Binder mutations against a Microbacteriaceae glutaredoxin family protein

Target, a glutaredoxin family protein from Microbacteriaceae: MTADTGVTVEAPAITVTIFSKNDCTNCTNTEKQLDRRGVPYREINVQEDTAPREEFGGRTPFEHVVETYGRQMPVVVVNDHARIDWWAGARIDKMLDLVKQFDEVGQLIPEDQRVAR

Starting minibinder: NPPARPKTASEFARAIVDYLDRHPGVSLAERREIFDRFRARAPGLSDAVLRQFERAIELSDEDYREQLRAIRNEDADNADFDNFEVLRRRLQ

All structures and outcomes described here were computed, and none was measured by experiment.

Step 1. Introduced into the binder, p.Glu58Tyr+Asp63Glu+Ala70Tyr gave a lower predicted affinity. Binder Ala70, in helix 4, had sat against target Thr25, Asn26 and Asn29, where a tyrosine may not fit. Lengthening Asp63 may also have disturbed its hydrogen bond to target Gln33 and salt bridge to Arg36. The variant had no reliable pose, so these explanations remained inferences.

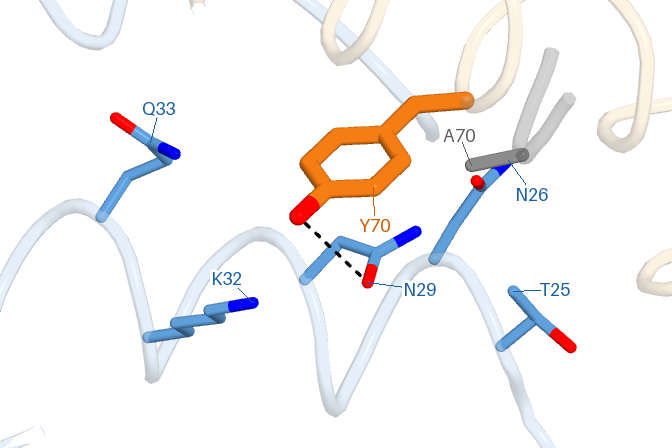
p.Ala70Tyr beside target Thr25, Asn26 and Asn29, with the old side chain gray, the new one orange and target residues blue. In every panel, a dashed line is a polar contact in that particular model; the text counts only contacts that most of the models share.

Step 2. Probably, p.Glu58Val+Asn78Tyr+Phe81Val+Glu85Leu left the binder holding the target less tightly. Binder Phe81, in helix 4, had packed against target Lys21, Val46, Phe62, Val66, Arg71 and Met73, a surface valine seemed too small to cover. Binder Glu58 and Asn78 had only grazed the target. No dependable pose emerged, and the starting sequence remained the working design.

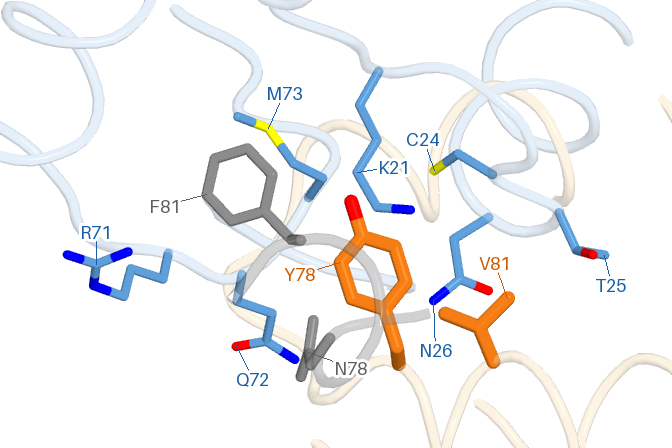
p.Phe81Val and p.Asn78Tyr on the earlier pose, near target Lys21, Arg71 and Met73.

Step 3. The model flagged p.Asp63Asn+Gln67Gly+Asp77Ser as probably looser than the working design. Asparagine removed the charge that had paired binder position 63 with target Arg36. Glycine left no side chain to meet target Ile92 and may have destabilized helix 4. Binder Asp77 had hydrogen-bonded to target Lys21 and Thr25, but the new contacts could not be determined.

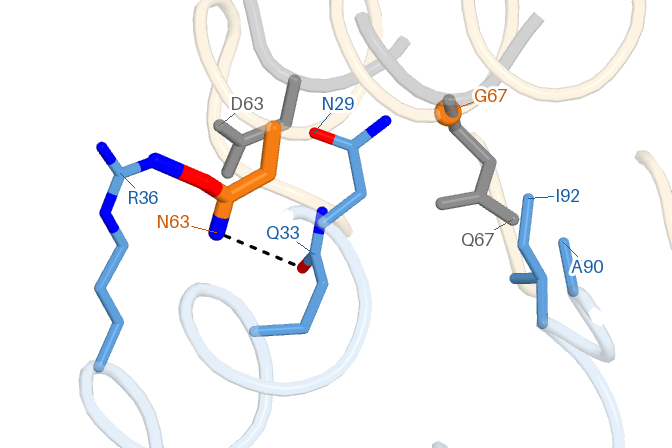
p.Asp63Asn and p.Gln67Gly near target Gln33, Arg36 and Ile92.

Step 4. Predicted affinity for the p.Tyr19Phe+Gln52Asn+Asp80Glu+Arg88Leu variant went up sharply, and it became the working design. In binder helix 3, Gln52 had simply rested on target Arg91. The shorter Asn52 hydrogen-bonded to the backbone of target Ala90, Ile92 and Asp93, while binder Ala56 and Glu58 gained packing on target Ile92 and Leu96. This anchoring was the likeliest source of the gain, although it was not isolated. Binder Phe19 made no steady target contact, and positions 80 and 88 lost their contacts with target Lys21 and Phe62, respectively.

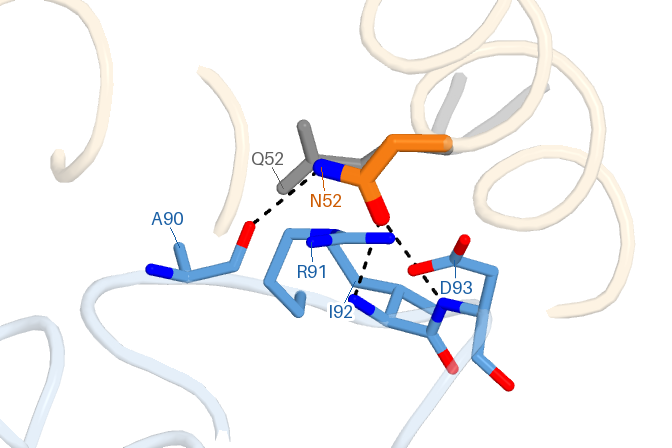
p.Gln52Asn beside target Ala90, Arg91, Ile92 and Asp93.

Step 5. For p.Pro3Leu+Ile57Leu+Gln67Ala, the model expected binding to rise, and the mutations were carried forward. Binder Ala67 gave up the glutamine's hydrogen bond to target Asn26 but still packed on Ile92. Binder Asn52 gained packing on target Ile92, and Leu59 on Leu96, although Asp63 lost its hydrogen bond to target Gln33. A small, helix-favoring alanine may have let the surfaces settle together. Neither new leucine had a steady target contact, but indirect effects remained possible.

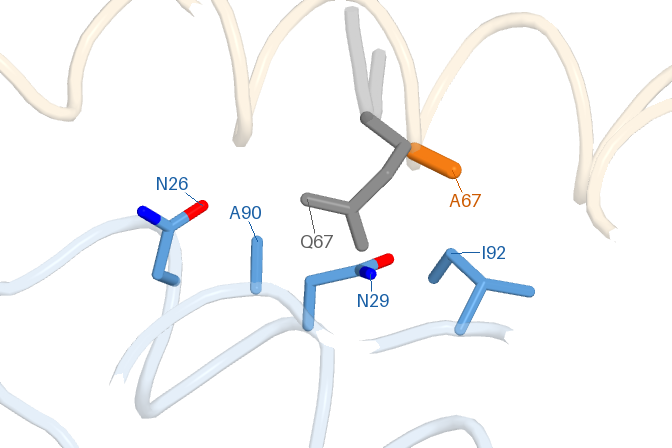
p.Gln67Ala near target Asn26, Asn29 and Ile92.

Step 6. For the p.Arg55Tyr+Glu74Arg+Phe81Trp+Glu85Asp variant, predicted affinity declined steeply, with no credible pose. Binder Glu74 had hydrogen-bonded to target Gln72 and the Ala90 backbone, a role arginine might not reproduce. Tryptophan may have overfilled the site of binder Phe81. Salt bridges were also at stake, from binder Arg55 to target Asp97 and from binder Glu85 to target Arg71.

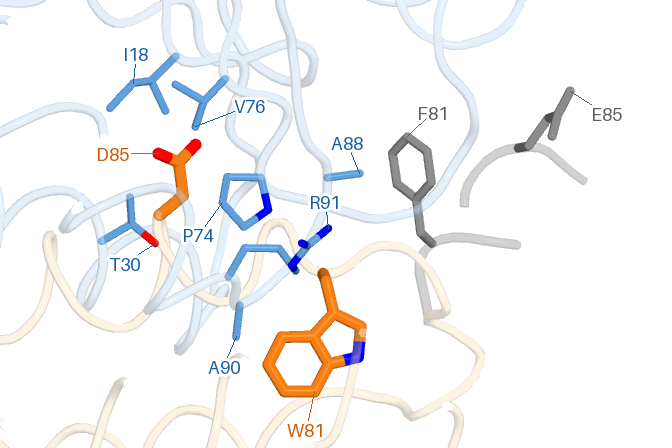
p.Phe81Trp and p.Glu85Asp on the earlier pose, with target Pro74, Val76, Ala88 and Arg91.

Step 7. Introducing p.Asn52Gly+Glu62Asp+Asp63Tyr+Glu66Asp severely compromised the predicted affinity. Glycine removed the binder amide that had gripped the target backbone. In binder helix 4, Glu62, Asp63 and Glu66 had all formed salt bridges with target Arg36, and Asp63 also reached Arg37. Shortening or neutralizing these acids plausibly weakened that cluster, although the pose was too uncertain to tell.

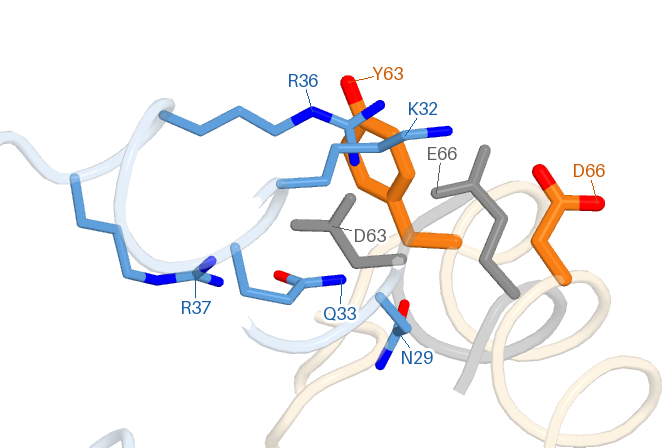
p.Asp63Tyr and p.Glu66Asp on the earlier pose, near target Gln33, Arg36 and Arg37.

Step 8. Probably, p.Leu59Ser+Asp63Glu+Glu85Phe left the binder attached far less tightly. Binder Leu59, in the loop before helix 4, had covered target Ile92 and Leu96, a hydrophobic patch ill suited to serine. Phenylalanine could not keep the salt bridge from binder position 85 to target Arg71, while Glu63 preserved charge but changed reach. The variant could not be placed reliably.

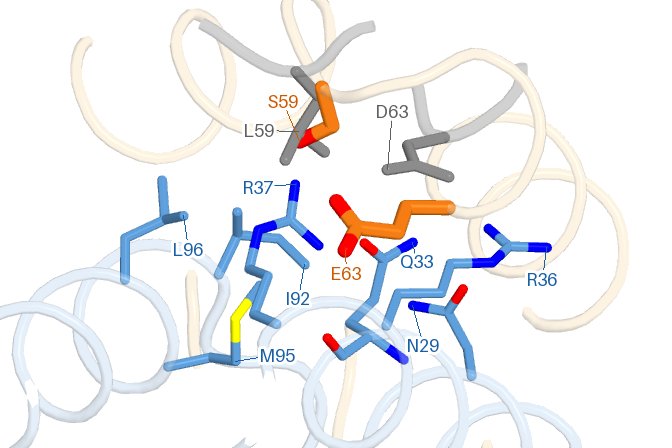
p.Leu59Ser and p.Asp63Glu on the earlier pose, near target Arg36, Arg37, Ile92 and Leu96.

Step 9. The model flagged p.Arg55Val+Asp82Ala+Phe84Tyr as probably indistinguishable from the working design, which stayed unchanged. Binder Val55 lost the salt bridge to target Asp97 and the contact with Leu96, packing on Ile92 and Asp93. That bridge thus appeared dispensable, though new hydrogen bonds from binder Asp63 to target Gln33 and binder Glu74 to target Asn26 may have compensated. Binder Tyr84 kept the ring's packing on target Gln47 and Phe62, and Asp82 had had little contact to lose.

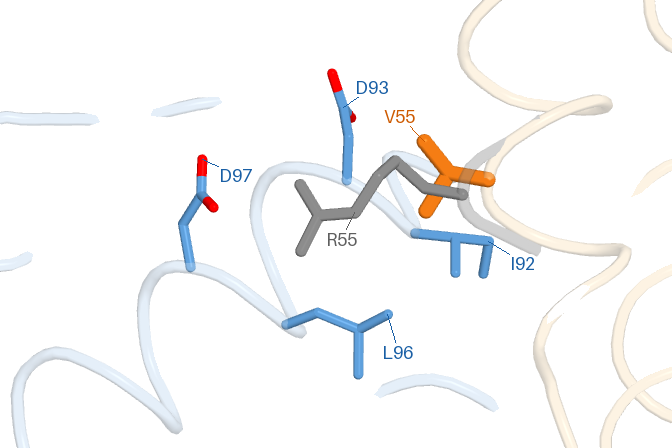
p.Arg55Val near target Ile92, Asp93, Leu96 and Asp97.

Step 10. Predicted affinity for the p.Ser10Ala+Asp63Arg+Glu74Asp+Asp77Gly variant went down sharply, and its pose was unresolved. Binder Arg63 put a positive charge where aspartate had faced target Arg36 and Arg37, probably causing repulsion. Binder Asp74 may have been too short to reach target Gln72 and Ala90, and Gly77 may have loosened helix 4.

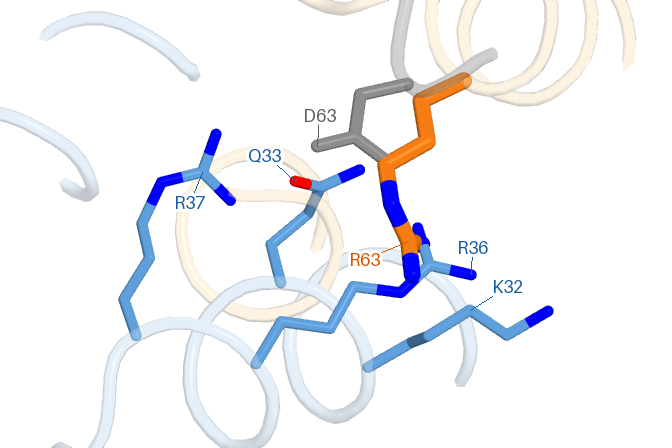
p.Asp63Arg on the earlier pose, near target Lys32, Arg36 and Arg37.

Step 11. For p.Arg55Asn+Ala70Lys+Glu80Arg, the model expected binding to fall a long way. As in step 1, a large residue replaced binder Ala70 against target Thr25, Asn26 and Asn29, again suggesting crowding. Binder Asn55 gave up the charge facing target Asp97, as the tolerated valine had. Binder Arg80 might have relieved repulsion from target Asp23, but no trustworthy pose showed this.

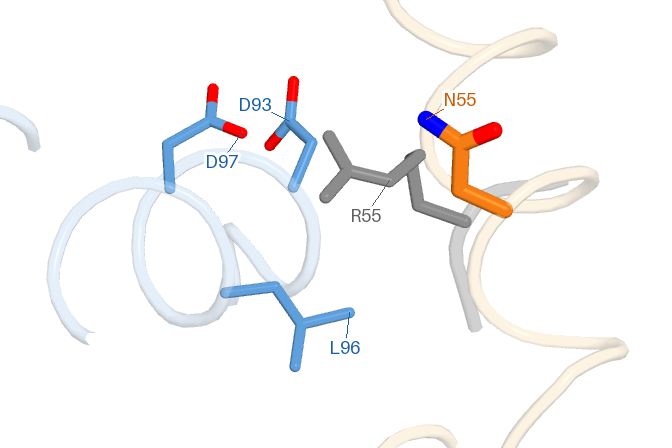
p.Arg55Asn on the earlier pose, near target Asp93, Leu96 and Asp97.

Step 12. For the p.Glu30Asn+Asn52Arg+Asp77Gln+Phe81Tyr variant, computed affinity declined greatly. Arginine at binder position 52 was probably too long to reproduce the asparagine's backbone hydrogen bonds, and it brought positive charge toward target Arg91. Binder Tyr81 added a hydroxyl that may not have suited the site around target Val46, Phe62 and Val66. The new contacts remained unknown.

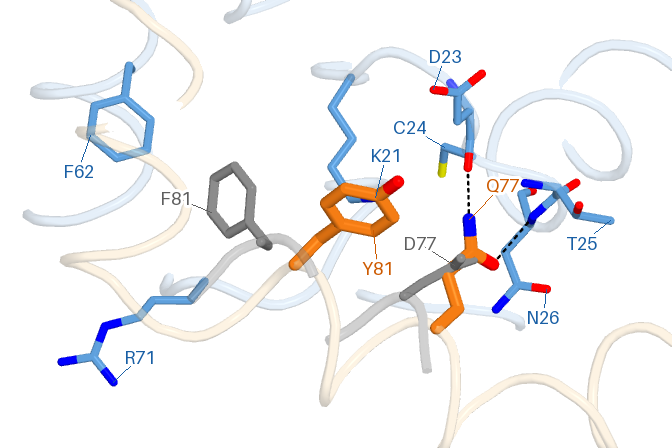
p.Phe81Tyr and p.Asp77Gln near target Lys21, Thr25, Phe62 and Arg71.

Step 13. Introduced into the binder, p.Asn52Glu+Glu62Asp+Glu74Lys gave a much poorer predicted affinity and no firm pose. Unlike asparagine, binder Glu52 could not donate a side-chain hydrogen bond, and its charge may have opposed target Asp93. Binder Lys74 removed the carboxylate serving target Gln72 and Ala90, while Asp62 had less reach toward target Arg36.

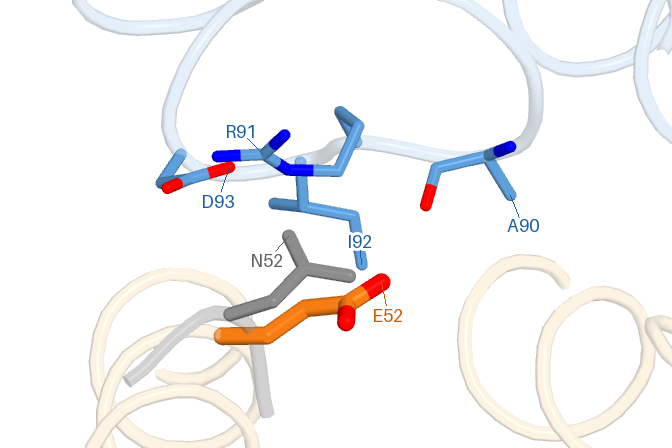
p.Asn52Glu beside target Ala90, Arg91, Ile92 and Asp93.

Step 14. Probably, p.Asp63Leu+Glu74Asn+Asn78Gln+Glu80Gln left the binder holding the target much more weakly. Binder Leu63 offered no charge to target Arg36 and Arg37, and Asn74 may have fallen short of target Gln72 and Ala90. Any benefit from neutralizing binder Glu80 near target Asp23 was hidden in a variant with no settled pose.

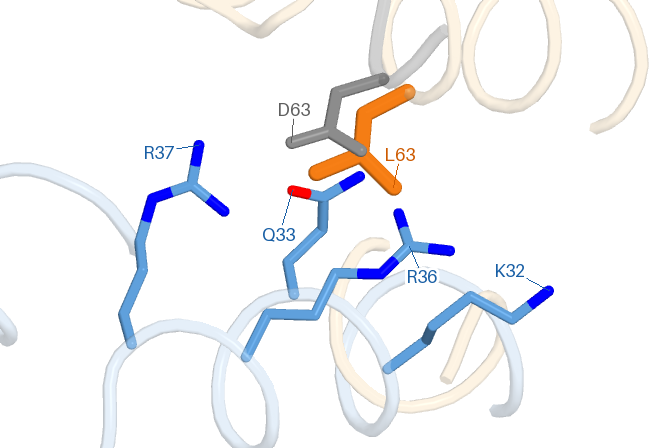
p.Asp63Leu on the earlier pose, near target Gln33, Arg36 and Arg37.

Step 15. The model flagged p.Leu59Asn+Glu62Met+Glu74Ser as probably far looser than the working design. As in step 8, a polar residue replaced the binder leucine covering target Ile92 and Leu96. Binder Met62 could not pair with target Arg36, and Ser74 lacked glutamate's reach. With the pose uncertain, these effects could not be separated.

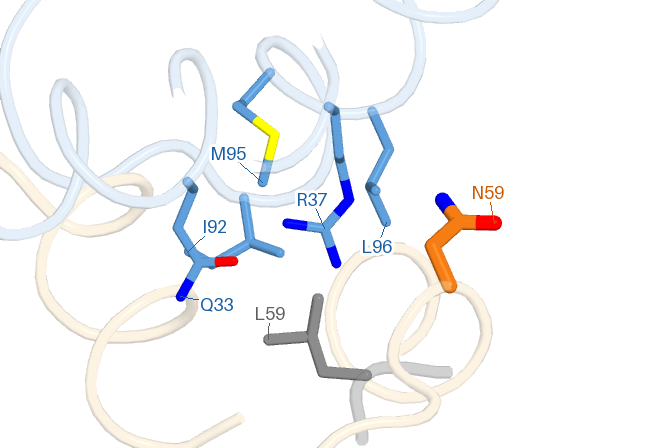
p.Leu59Asn on the earlier pose, near target Ile92, Met95 and Leu96.

Step 16. Predicted affinity for the p.Glu66Tyr+Ala67Arg+Asp82Ile+Glu85Asp variant went down steeply. Binder Tyr66 removed an acid facing target Arg36, and Asp85 may have been too short for target Arg71. Binder Arg67 put a long, charged side chain where alanine had met target Ile92, a likely mismatch, though no convincing pose was found.

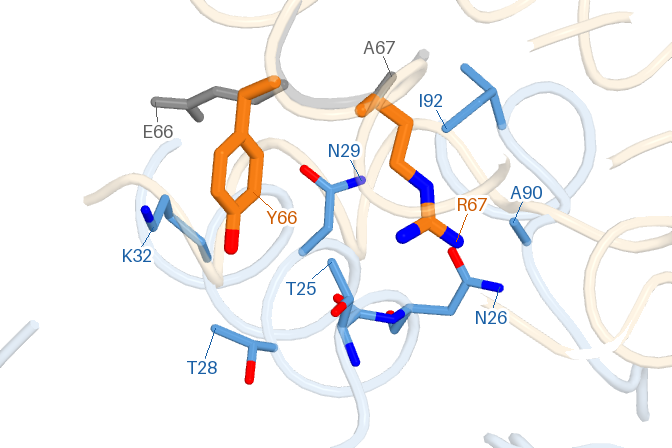
p.Glu66Tyr and p.Ala67Arg on the earlier pose, near target Asn29, Lys32 and Ile92.

The best design combined the mutations of steps 4 and 5. It had a confidently modelled interface and was predicted to bind far better than the start.

Final minibinder: NPLARPKTASEFARAIVDFLDRHPGVSLAERREIFDRFRARAPGLSDAVLRNFERALELSDEDYREALRAIRNEDADNAEFDNFEVLLRRLQ

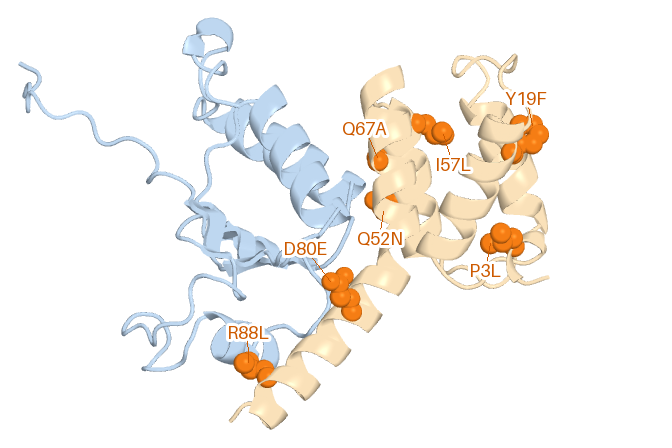
The final complex, with the target pale blue, the binder pale orange and side chains that differ from the start as orange spheres.

Because mutations always came in groups, the preferences at individual positions were inferred. The predictions favored binder Asn52 against the target backbone at Ala90, Ile92 and Asp93, with hydrophobic Ala56, Leu59 and Ala67 around target Ile92. They favored acids at binder positions 62, 63 and 66 facing target Arg36, particularly aspartate at 63, which also reached Arg37. Further along helix 4, they favored a small Ala70 against target Thr25, Asn26 and Asn29, and Glu74 for target Gln72 and Ala90. Binder Phe81, an aromatic residue at 84 and Glu85 surrounded target Phe62, with Glu85 also pairing with target Arg71.

Binder positions 55, 82 and 84 appeared to allow some change. The predictions disfavored variants carrying bulk at 70, arginine or glycine at 67, a polar residue at 59, shortened or missing acids opposite the target's arginines, or any tested replacement of Asn52, Asp63, Glu74 or Phe81.